The target is an HTH tetR-type domain-containing protein from unclassified Spirochaetota.

Target sequence: MAVIPKEEKVKKKKKIIIEALKRLLDKDVYSRITVQQIADEAGFSKGGVLHYFPTKEDIYLELIEEIFTEFVEAHSSILEWELGTEEMAPISALVGAENFIIEKRNIKMLINIILYAFEEEKIMKIISKYIRLHRNHYDNIISELAKSGRTRRNSDLPSRYLSRITQTIVLFIGLLESIDPIDTGEMDYLKIVKFVTSLLRG

Starting nanobody sequence: QVQLVESGGGLVQPRGSLRLSCAASGFTHSIYAMSWYRQAPGKEREMVSTIVVVDDLTNYSDSVKGRFTISRDNAKNTVYLHMNSLKPEDTAVYYCNAPAKGIRPWGQGTQVTVSS

Co-folded model of the target and the binder:
């Protein structure tokens, strides 16, 4: 019998459990969520969940890795579109805005993960890797624009700091907006994207 | 159901003009860019022009620069390709492409034929 690969079946079951934890984190903090609550949300028994994940922490670790993989893949998929570097700048900024300004759940998730990272070196290493990959993406855009003859004017700031500033805006402006909204309606993220784009282009 | 519908193709004489349209519908996320590609028989598909939606930055392949103009109508979610000074080598099926979050949909194409 040509069977459905065991890895694919296991991956599907794990995904259901991970998504259940993700939904619970919309409503509560990680420390207050129990394996039983995850099982109930996922439609599994507690033993069924523990078959795939020996601890609650294992579920969270895999969720954290999945979240950051998705963020990295969102940026890397742009490279496959064979667009020019001038087109890449605003699109990269927009992808960042979609992840951390438009999708408000990701702001809360990022903060929860950062807090947990201060307690767990393994999680800190994962976040550090993501933050580095995210900055390198902007470094590459700036570098490619410089190669195409674009010059950065009136700045002694090394490009790596410009990448960090861009990253800071993209990752955290939505957090401040959620705390102290500038407008009573939806933030004009397109104007933010245009500003970030101008930083990348020089 | 994301859709891109091209129109405006046809037969034209050399040095003639055409305007292609591509109407986008069904997108639930921001469209990043709208592009025209073309494919002549027996050749690989090639980029013709791109407009970046957020800032209307435009780009053109060298073979069409100065002859073609891409523009966009925000209200209609439609991109246009204004083709002037057409040459027989512009003969191809022209495809619209609009990458967005998680997808890169293509239209069915519209035939442009420039008589020799």
């Amino acid at each position: 019998m040509a069977v459905i690969p065991k890895e694919e079946k296991v991956k599907k079951k794990k995904k259901i459990i991970i998504e259940a934890l993700k939904r619970l984190l919309d409503k509560d903090v990680y420390s207050r969520i129990t394996v039983q609550q995850i099982a109930d949300e996922a439609g599994f028994s507690k033993g069924g969940v523990l078959h795939y994940f020996p601890t609650k922490e294992d579920i969270y670790l895999e969720l954290i890795e999945e979240i950051f993989t998705e963020f990295v893949e969102a940026h890397s998929s742009i490279l496959e579109w064979e667009l020019g570097t001038e087109e890449m700048a605003p699109i990269s900024a927009l992808v960042g805005a979609e992840n951390f300004i438009i999708e408000k759940r990701n702001i809360k998730m990022l903060i929860n993960i950062i807090l947990y990272a201060f307690e767990e070196e393994k999680i800190m290493k994962i976040i550090s890797k993501y933050i580095r990959l995210h900055r390198n993406h902007y470094d590459n855009i700036i570098s490619e624009l410089a190669k195409s003859g674009r010059t950065r004017r009136n700045s002694d700031l090394p490009s790596r700091y410009l990448s960090r500033i861009t990253q800071t805006i993209v990752l955290f402006i939505g957090l401040l907006e959620s705390i102290d909204p500038i407008d009573t309606g939806e933030m004009d993220y397109l104007k933010i994207v245009k500003f970030v784009t101008s930083l990348l282009r020089g | 159901q994301v859709q891109l519908v091209e129109s405006g193709g046809g037969l034209v004489q050399p040095r003639g003009s055409l305007r292609l349209s591509c109407a986008a519908s069904g997108f639930t996320h921001s469209i990043y860019a709208m592009s025209w590609y073309r494919q002549a028989p027996g050749k690989e598909r090639e980029m013709v022009s791109t407009i970046v939606v957020v800032d209307d930055l435009t780009n053109y392949s060298d073979s069409v620069k100065g002859r073609f103009t891409i523009s966009r109508d925000n209200a209609k979610n439609t991109v246009y390709l204004h083709m002037n000074s057409l040459k027989p080598e512009d003969t191809a099926v022209y495809y619209c492409n609009a990458p967005a979050k998680g997808i890169r949909p293509w239209g069915q194409g519209t035939q442009v034929t420039v008589s020799s």

Every structure and outcome we discuss comes from computation, and none from experiment.

## Variant 1

Numbering sequentially along each chain, we give the binder glutamate in place of Asp55, serine in place of Asn59 and asparagine in place of Gly102. Swapping these in is predicted to make it a stronger binder. In CDR2, Glu55 keeps the salt bridge to target Arg201 and the contact with Pro90, while Ser59 keeps the hydrogen bond to target Glu87 with less packing. Position 102 has no steady partner either way. The contacts don't explain the gain, but this becomes our baseline, the design we build on.

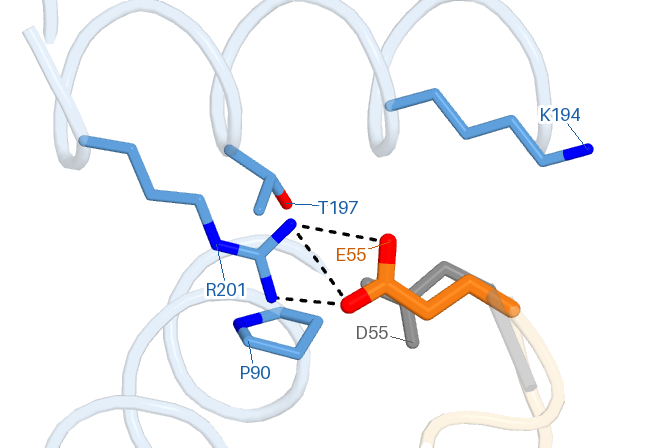
Glutamate (orange) in place of binder Asp55 (gray), with target Pro90, Lys194 and Arg201 in blue. These views use one predicted model apiece and draw its polar contacts as dashes; a bond that most other predictions lack is treated as absent in the text.

## Variant 2

Next come phenylalanine in place of Tyr32, isoleucine in place of Val52 and glutamine in place of Arg104. These mutations severely compromise predicted affinity. In the baseline, Tyr32 lies against target Trp81, Ile91, Leu94 and Val95 and hydrogen-bonds to Glu98. The binder's Val52 covers target Glu87, Pro90 and Ile91, and its Arg104 holds the target backbone at Glu80 and Trp81. The variant cannot be placed reliably, so we can't tell which contacts give way.

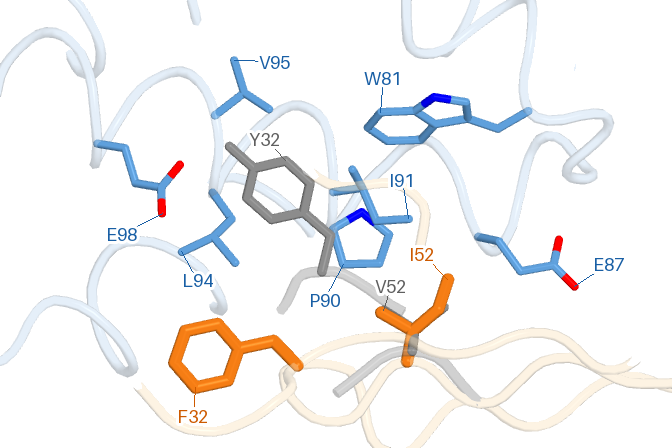
Phenylalanine in place of Tyr32 and isoleucine in place of Val52, laid onto the baseline pose beside target Pro90, Ile91 and Glu98.

## Variant 3

Swapped into the baseline, asparagine in place of His29 and isoleucine in place of Pro99 impair modelled binding. Position 29 only grazes target Glu98 either way. Ile99 keeps target Trp81 and adds Leu83, and a few contacts appear elsewhere. However, binder Tyr32, Glu55 and Arg104 lose their contacts with target Trp81, Pro90 and Glu80, respectively. Perhaps that rearrangement costs more than the new packing returns.

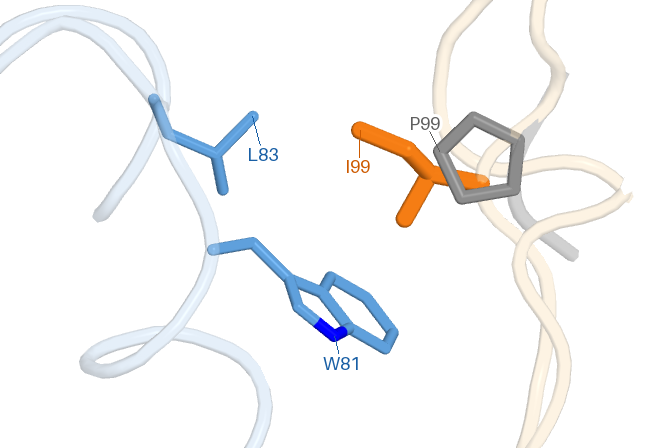
Isoleucine in place of Pro99, with target Trp81 and Leu83.

## Variant 4

For arginine in place of Lys101, predicted affinity is improved. The lysine, in CDR3, only brushes target Glu98 and Asn99. Arginine forms a salt bridge with the first and a hydrogen bond with the second, probably because its broad guanidinium group can serve two partners at once. Binder Val54 slips off target Val193, but the net gain belongs to this single mutation, and we carry it forward.

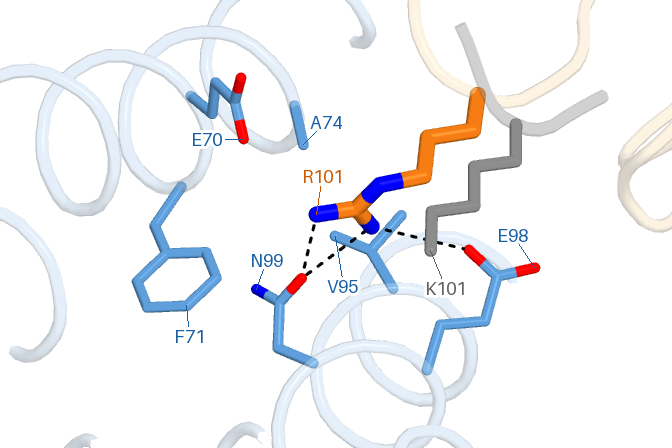
Arginine in place of Lys101, with target Ala74, Glu98 and Asn99.

## Variant 5

Swapping in tryptophan in place of Tyr32 and asparagine in place of Glu55 is expected to leave a much weaker binder. Tryptophan still hydrogen-bonds to target Glu98, but trades Trp81 and Leu94 for Ser77 and Ile78, which suggests that the larger ring sits differently. Meanwhile, neutral Asn55 loses the salt bridge to target Arg201. Either mutation could be responsible.

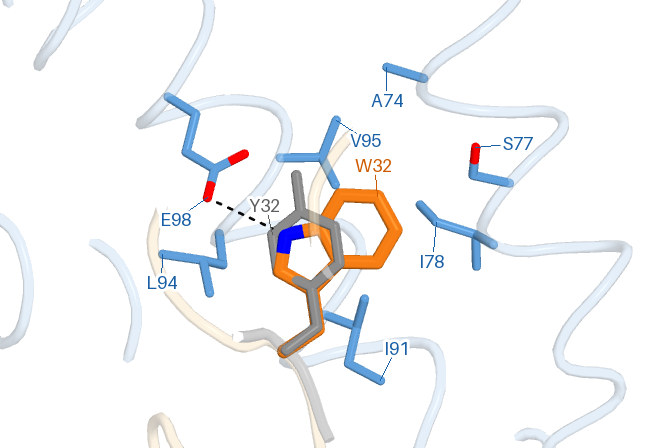
Tryptophan in place of Tyr32, with target Ser77, Ile78, Ile91, Val95 and Glu98.

## Variant 6

Now take asparagine in place of Ser59 and glycine in place of Pro99. These mutations leave predicted affinity about the same. Asn59 keeps the hydrogen bond to target Glu87 and adds packing there, while Gly99, lacking the proline ring, nearly lets go of target Trp81. Binder Val54 picks up target Leu94 and Val193. Gains and losses may cancel, and the baseline stays as it is.

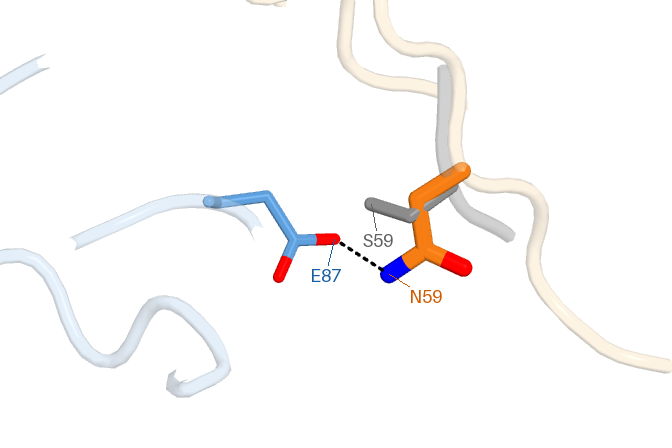
Asparagine in place of Ser59, with target Glu87.

## Variant 7

Introduced into the baseline, arginine in place of Tyr32 and phenylalanine in place of Thr50 greatly impair computed binding. No dependable pose emerges, so we reason from the old contacts. Arginine would bring a charge to the largely hydrophobic patch under the tyrosine. Phenylalanine would add bulk where threonine only skims target Leu83. Both are plausible problems.

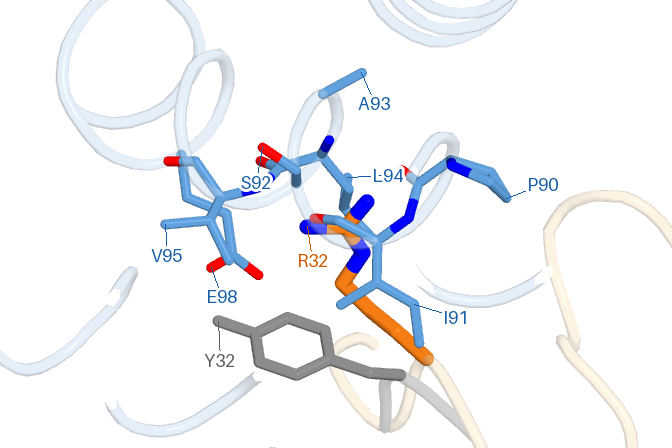
Arginine in place of Tyr32, laid onto the baseline pose beside target Ile91, Leu94, Val95 and Glu98.

## Variant 8

With isoleucine in place of Ser30 and methionine in place of Pro99, the prediction is improved affinity. Where serine hardly reaches target Glu98, Ile30 rests against Glu98 and Ile102 and hydrogen-bonds to that glutamate through its backbone. Met99 keeps target Trp81 and adds Leu83. Binder His29 and Val54 also gain contacts, while Glu55 leaves target Pro90.

Isoleucine at 99 reaches the same two target residues in variant 3, so touching Leu83 is no guarantee. Flexible methionine may fit better, or Ile30 may supply the gain. Both mutations join the baseline.

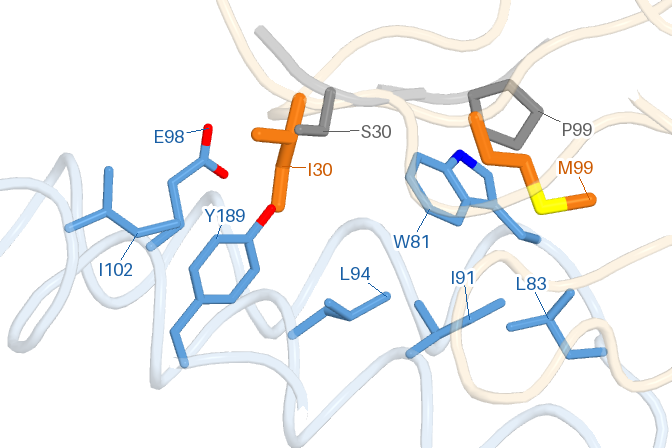
Isoleucine in place of Ser30 and methionine in place of Pro99, with target Trp81, Leu83, Glu98 and Ile102.

## Variant 9

Putting arginine in place of His29, aspartate in place of Glu55 and lysine in place of Arg101 is predicted to give a weaker binder. Target Glu98 loses both its hydrogen bond from position 29 and its salt bridge from position 101. Position 55 trades target Lys194 for Pro90 and a salt bridge with Arg201, apparently without making up the difference. Since the lysine undoes variant 4, it is a likely contributor.

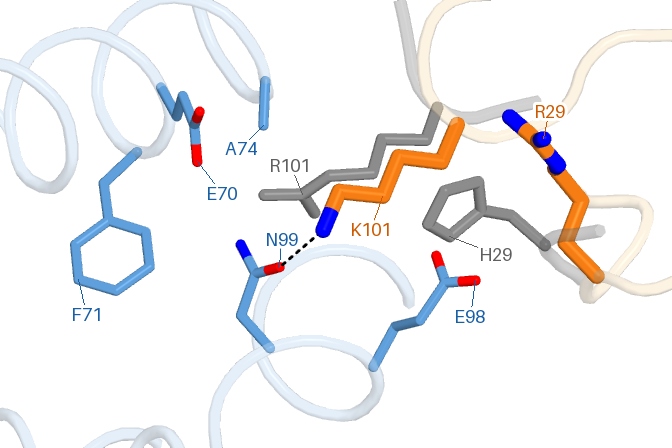
Lysine in place of Arg101 and arginine in place of His29, with target Ala74, Glu98 and Asn99.

## Variant 10

Here we have serine in place of Thr50, aspartate in place of Glu55 and aspartate in place of Asn102. The mutations sharply reduce modelled affinity. Position 50 stays marginal, and Asp55 again pairs with target Arg201. In this baseline, Asn102 touches target Glu73 and hydrogen-bonds to Ser77. Aspartate loses both contacts, possibly because that glutamate repels it. Binder Arg104 also loses its bond to the backbone of target Trp81, and we can't assign the drop to one mutation.

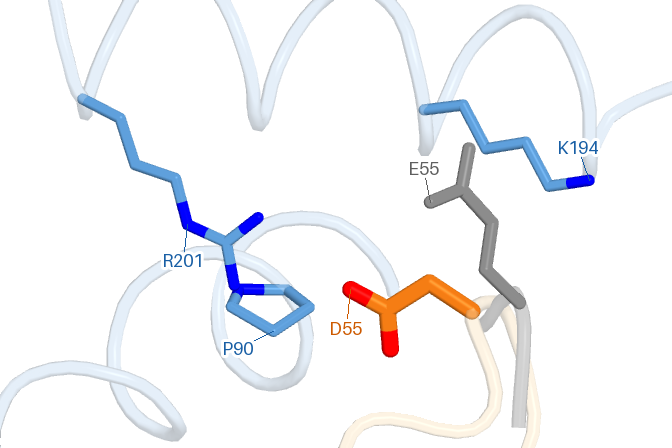
Aspartate in place of Glu55, with target Pro90, Lys194 and Arg201.

## Variant 11

Swapped into the baseline, serine in place of Ala100 does not appreciably alter predicted binding. Both small side chains make only glancing contact with target Trp81, so the added hydroxyl seems to have little to do. The baseline keeps its alanine.

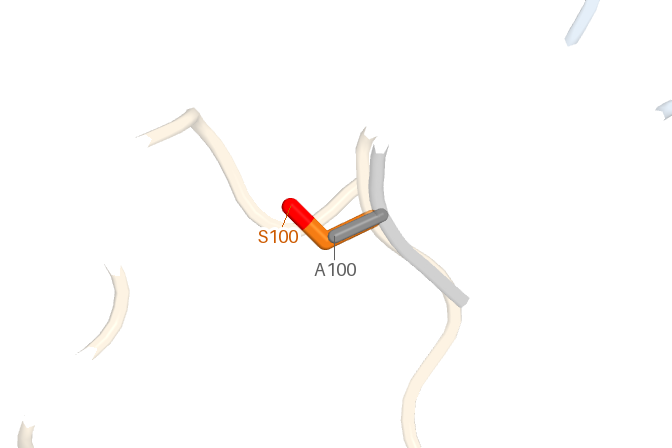
Serine in place of Ala100, with no target residue near enough to draw.

## Variant 12

For glycine in place of Ala100, computed affinity is compromised. The faint contact with target Trp81 disappears, and binder Arg104 loses its hydrogen bond to that residue's backbone, although Ile30 gains target Tyr189. Since serine is tolerated here, a reasonable inference is that a small side chain helps CDR3 hold its shape and glycine loosens it.

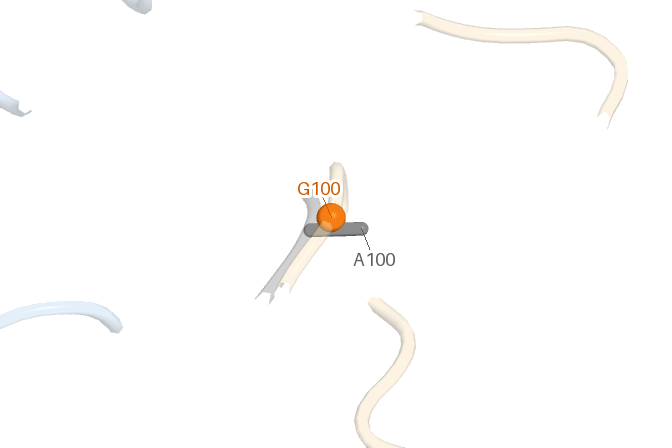
Glycine in place of Ala100, with no target residue close enough to show.

## Variant 13

Swapping in arginine in place of His29, phenylalanine in place of Ser59 and serine in place of Ala100 is expected to make a stronger binder. Arg29 turns a hydrogen bond with target Glu98 into a salt bridge. Phe59 gives up a hydrogen bond to target Glu87 and lays its ring across Glu86, Glu87 and Pro90. Nearby packing shifts too, with binder Val53 reaching target Leu94 and Met99 reaching target Ile91.

Ser100 is neutral alone, so the other two probably matter more, though Arg29 forms no such bridge in variant 9. All three enter the baseline.

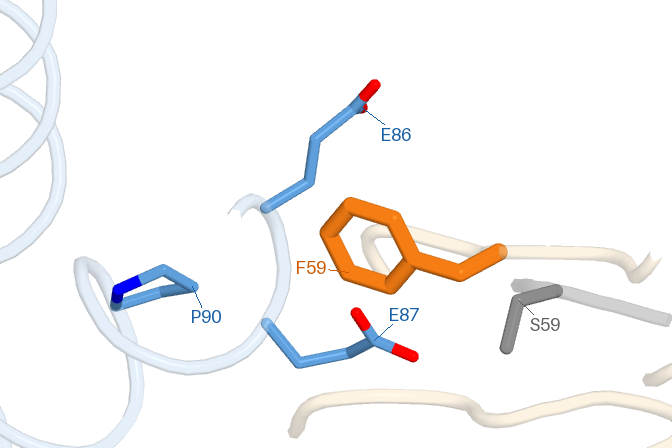
Phenylalanine in place of Ser59, with target Glu86, Glu87 and Pro90.

## Variant 14

Consider glycine in place of Ile30 and alanine in place of Tyr32. These mutations cut predicted affinity heavily. They strip CDR1 of the side chains covering target Ile91, Leu94, Val95, Glu98 and Ile102. The variant's pose is uncertain, but losing so much packing along one helix is a likely explanation.

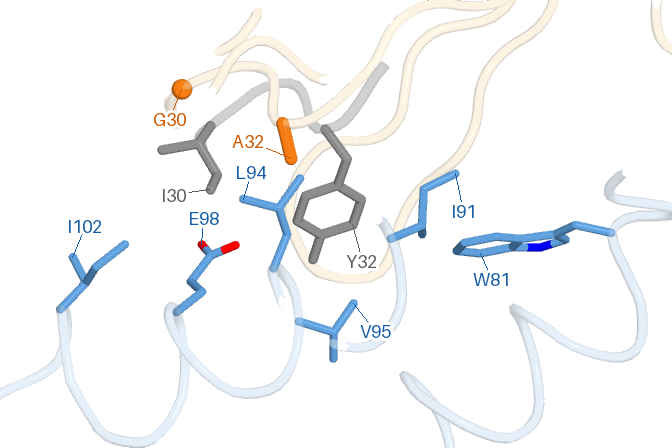
Alanine in place of Tyr32 and glycine in place of Ile30, laid onto the baseline pose beside target Ile91, Leu94, Glu98 and Ile102.

## Variant 15

Brought into the baseline, serine in place of Arg29, threonine in place of Tyr32 and leucine in place of Val52 badly impair modelled binding. Again we have no trustworthy pose. Serine cannot form the salt bridge to target Glu98, threonine is probably too short to stand in for the ring, and leucine may crowd target Pro90 and Ile91. We can't separate these effects.

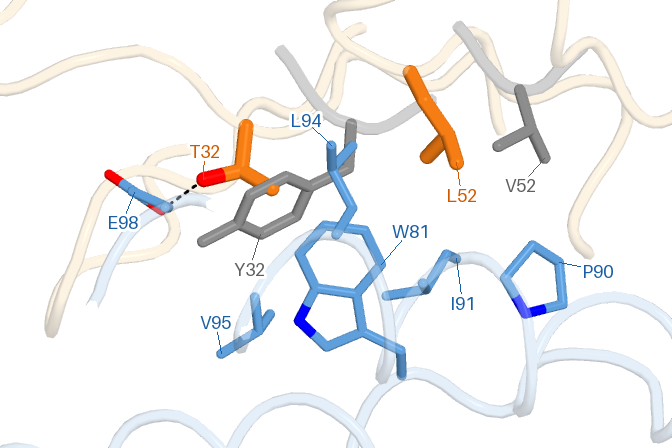
Threonine in place of Tyr32 and leucine in place of Val52, laid onto the baseline pose beside target Pro90, Ile91 and Glu98.

## Variant 16

With phenylalanine in place of Tyr32 alone, the prediction is reduced affinity. The ring still lies against target Ile91, Leu94, Val95 and Glu98, but without the hydroxyl there is no hydrogen bond to that glutamate. This clean comparison suggests that the bond contributes beyond what the ring provides.

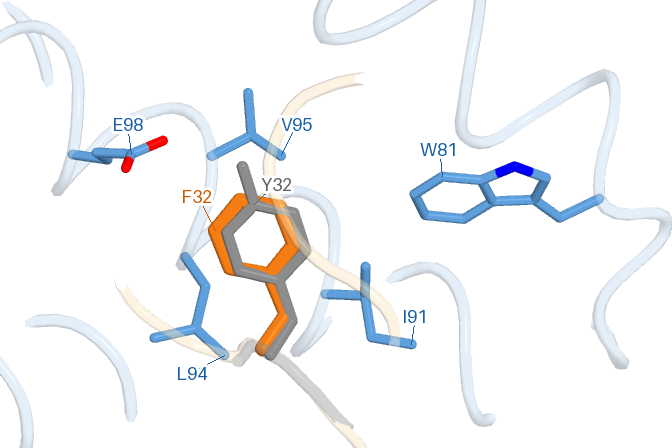
Phenylalanine in place of Tyr32, with target Ile91, Leu94, Val95 and Glu98.

## Variant 17

Putting leucine in place of Phe59, phenylalanine in place of Arg101 and serine in place of Arg104 is predicted to leave a far weaker binder. Leu59 scarcely reaches target Glu87. Phe101 finds packing against target Glu70, Ala74 and Asn99, but forfeits the arginine's salt bridge and hydrogen bond. Ser104 loses the grip on target Trp81, and binder Asn102 no longer bonds to target Ser77. New contacts from CDR1 apparently cannot offset these combined losses.

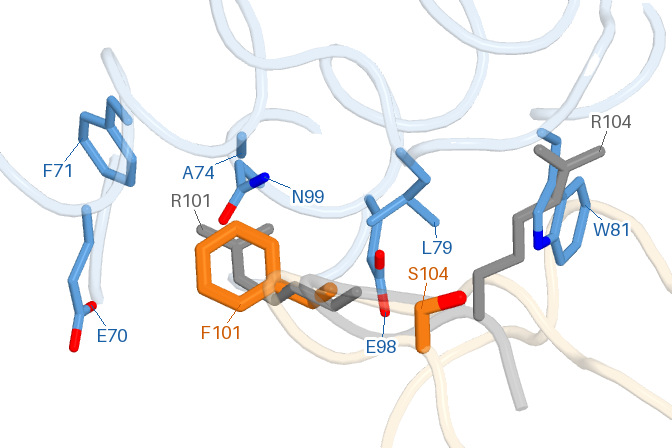
Phenylalanine in place of Arg101 and serine in place of Arg104, with target Glu70, Ala74, Trp81, Glu98 and Asn99.

## What the target wants

The best design overall is variant 13, predicted to bind far better than the starting nanobody, with a confidently modelled interface. Its mutations give it Arg29, Ile30, Glu55, Phe59, Met99, Ser100, Arg101 and Asn102.

Final sequence: QVQLVESGGGLVQPRGSLRLSCAASGFTRIIYAMSWYRQAPGKEREMVSTIVVVEDLTFYSDSVKGRFTISRDNAKNTVYLHMNSLKPEDTAVYYCNAMSRNIRPWGQGTQVTVSS

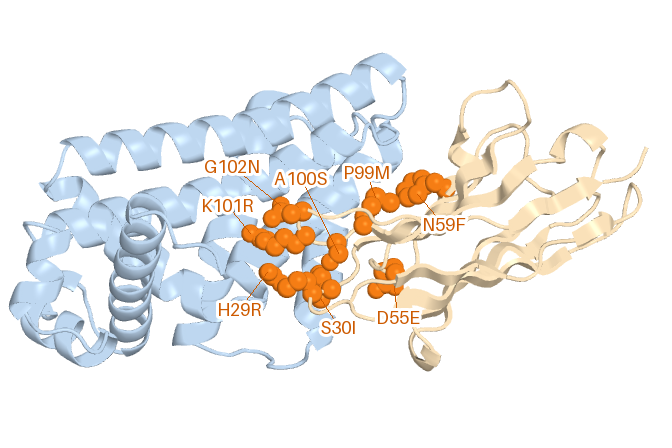
The whole final complex, with the target pale blue, the binder pale orange and the side chains that differ from the start as orange spheres.

The predictions favor a binder that covers the target's hydrophobic helix face, from Pro90 to Ile102, and surrounds its Glu98 with polar partners. The clearest evidence is for tyrosine at binder position 32, supplying both ring and hydroxyl, and arginine at 101, linking target Glu98 and Asn99.

With support only from combined mutations, they also favor arginine at binder position 29 and hydrophobic side chains at 30, 59 and 99, namely isoleucine, phenylalanine and methionine. The binder's valines at 52 to 54 fill out the packing, its neutral Asn102 bonds to target Ser77, and its Arg104 holds target Trp81. At binder position 100, alanine or serine will do.

What the predictions disfavor is replacing the binder's Tyr32, giving up its Arg101 or putting glycine at 100. Aspartate at 55 or 102 and shorter side chains at 104 also deserve caution, although we see those substitutions only alongside other mutations.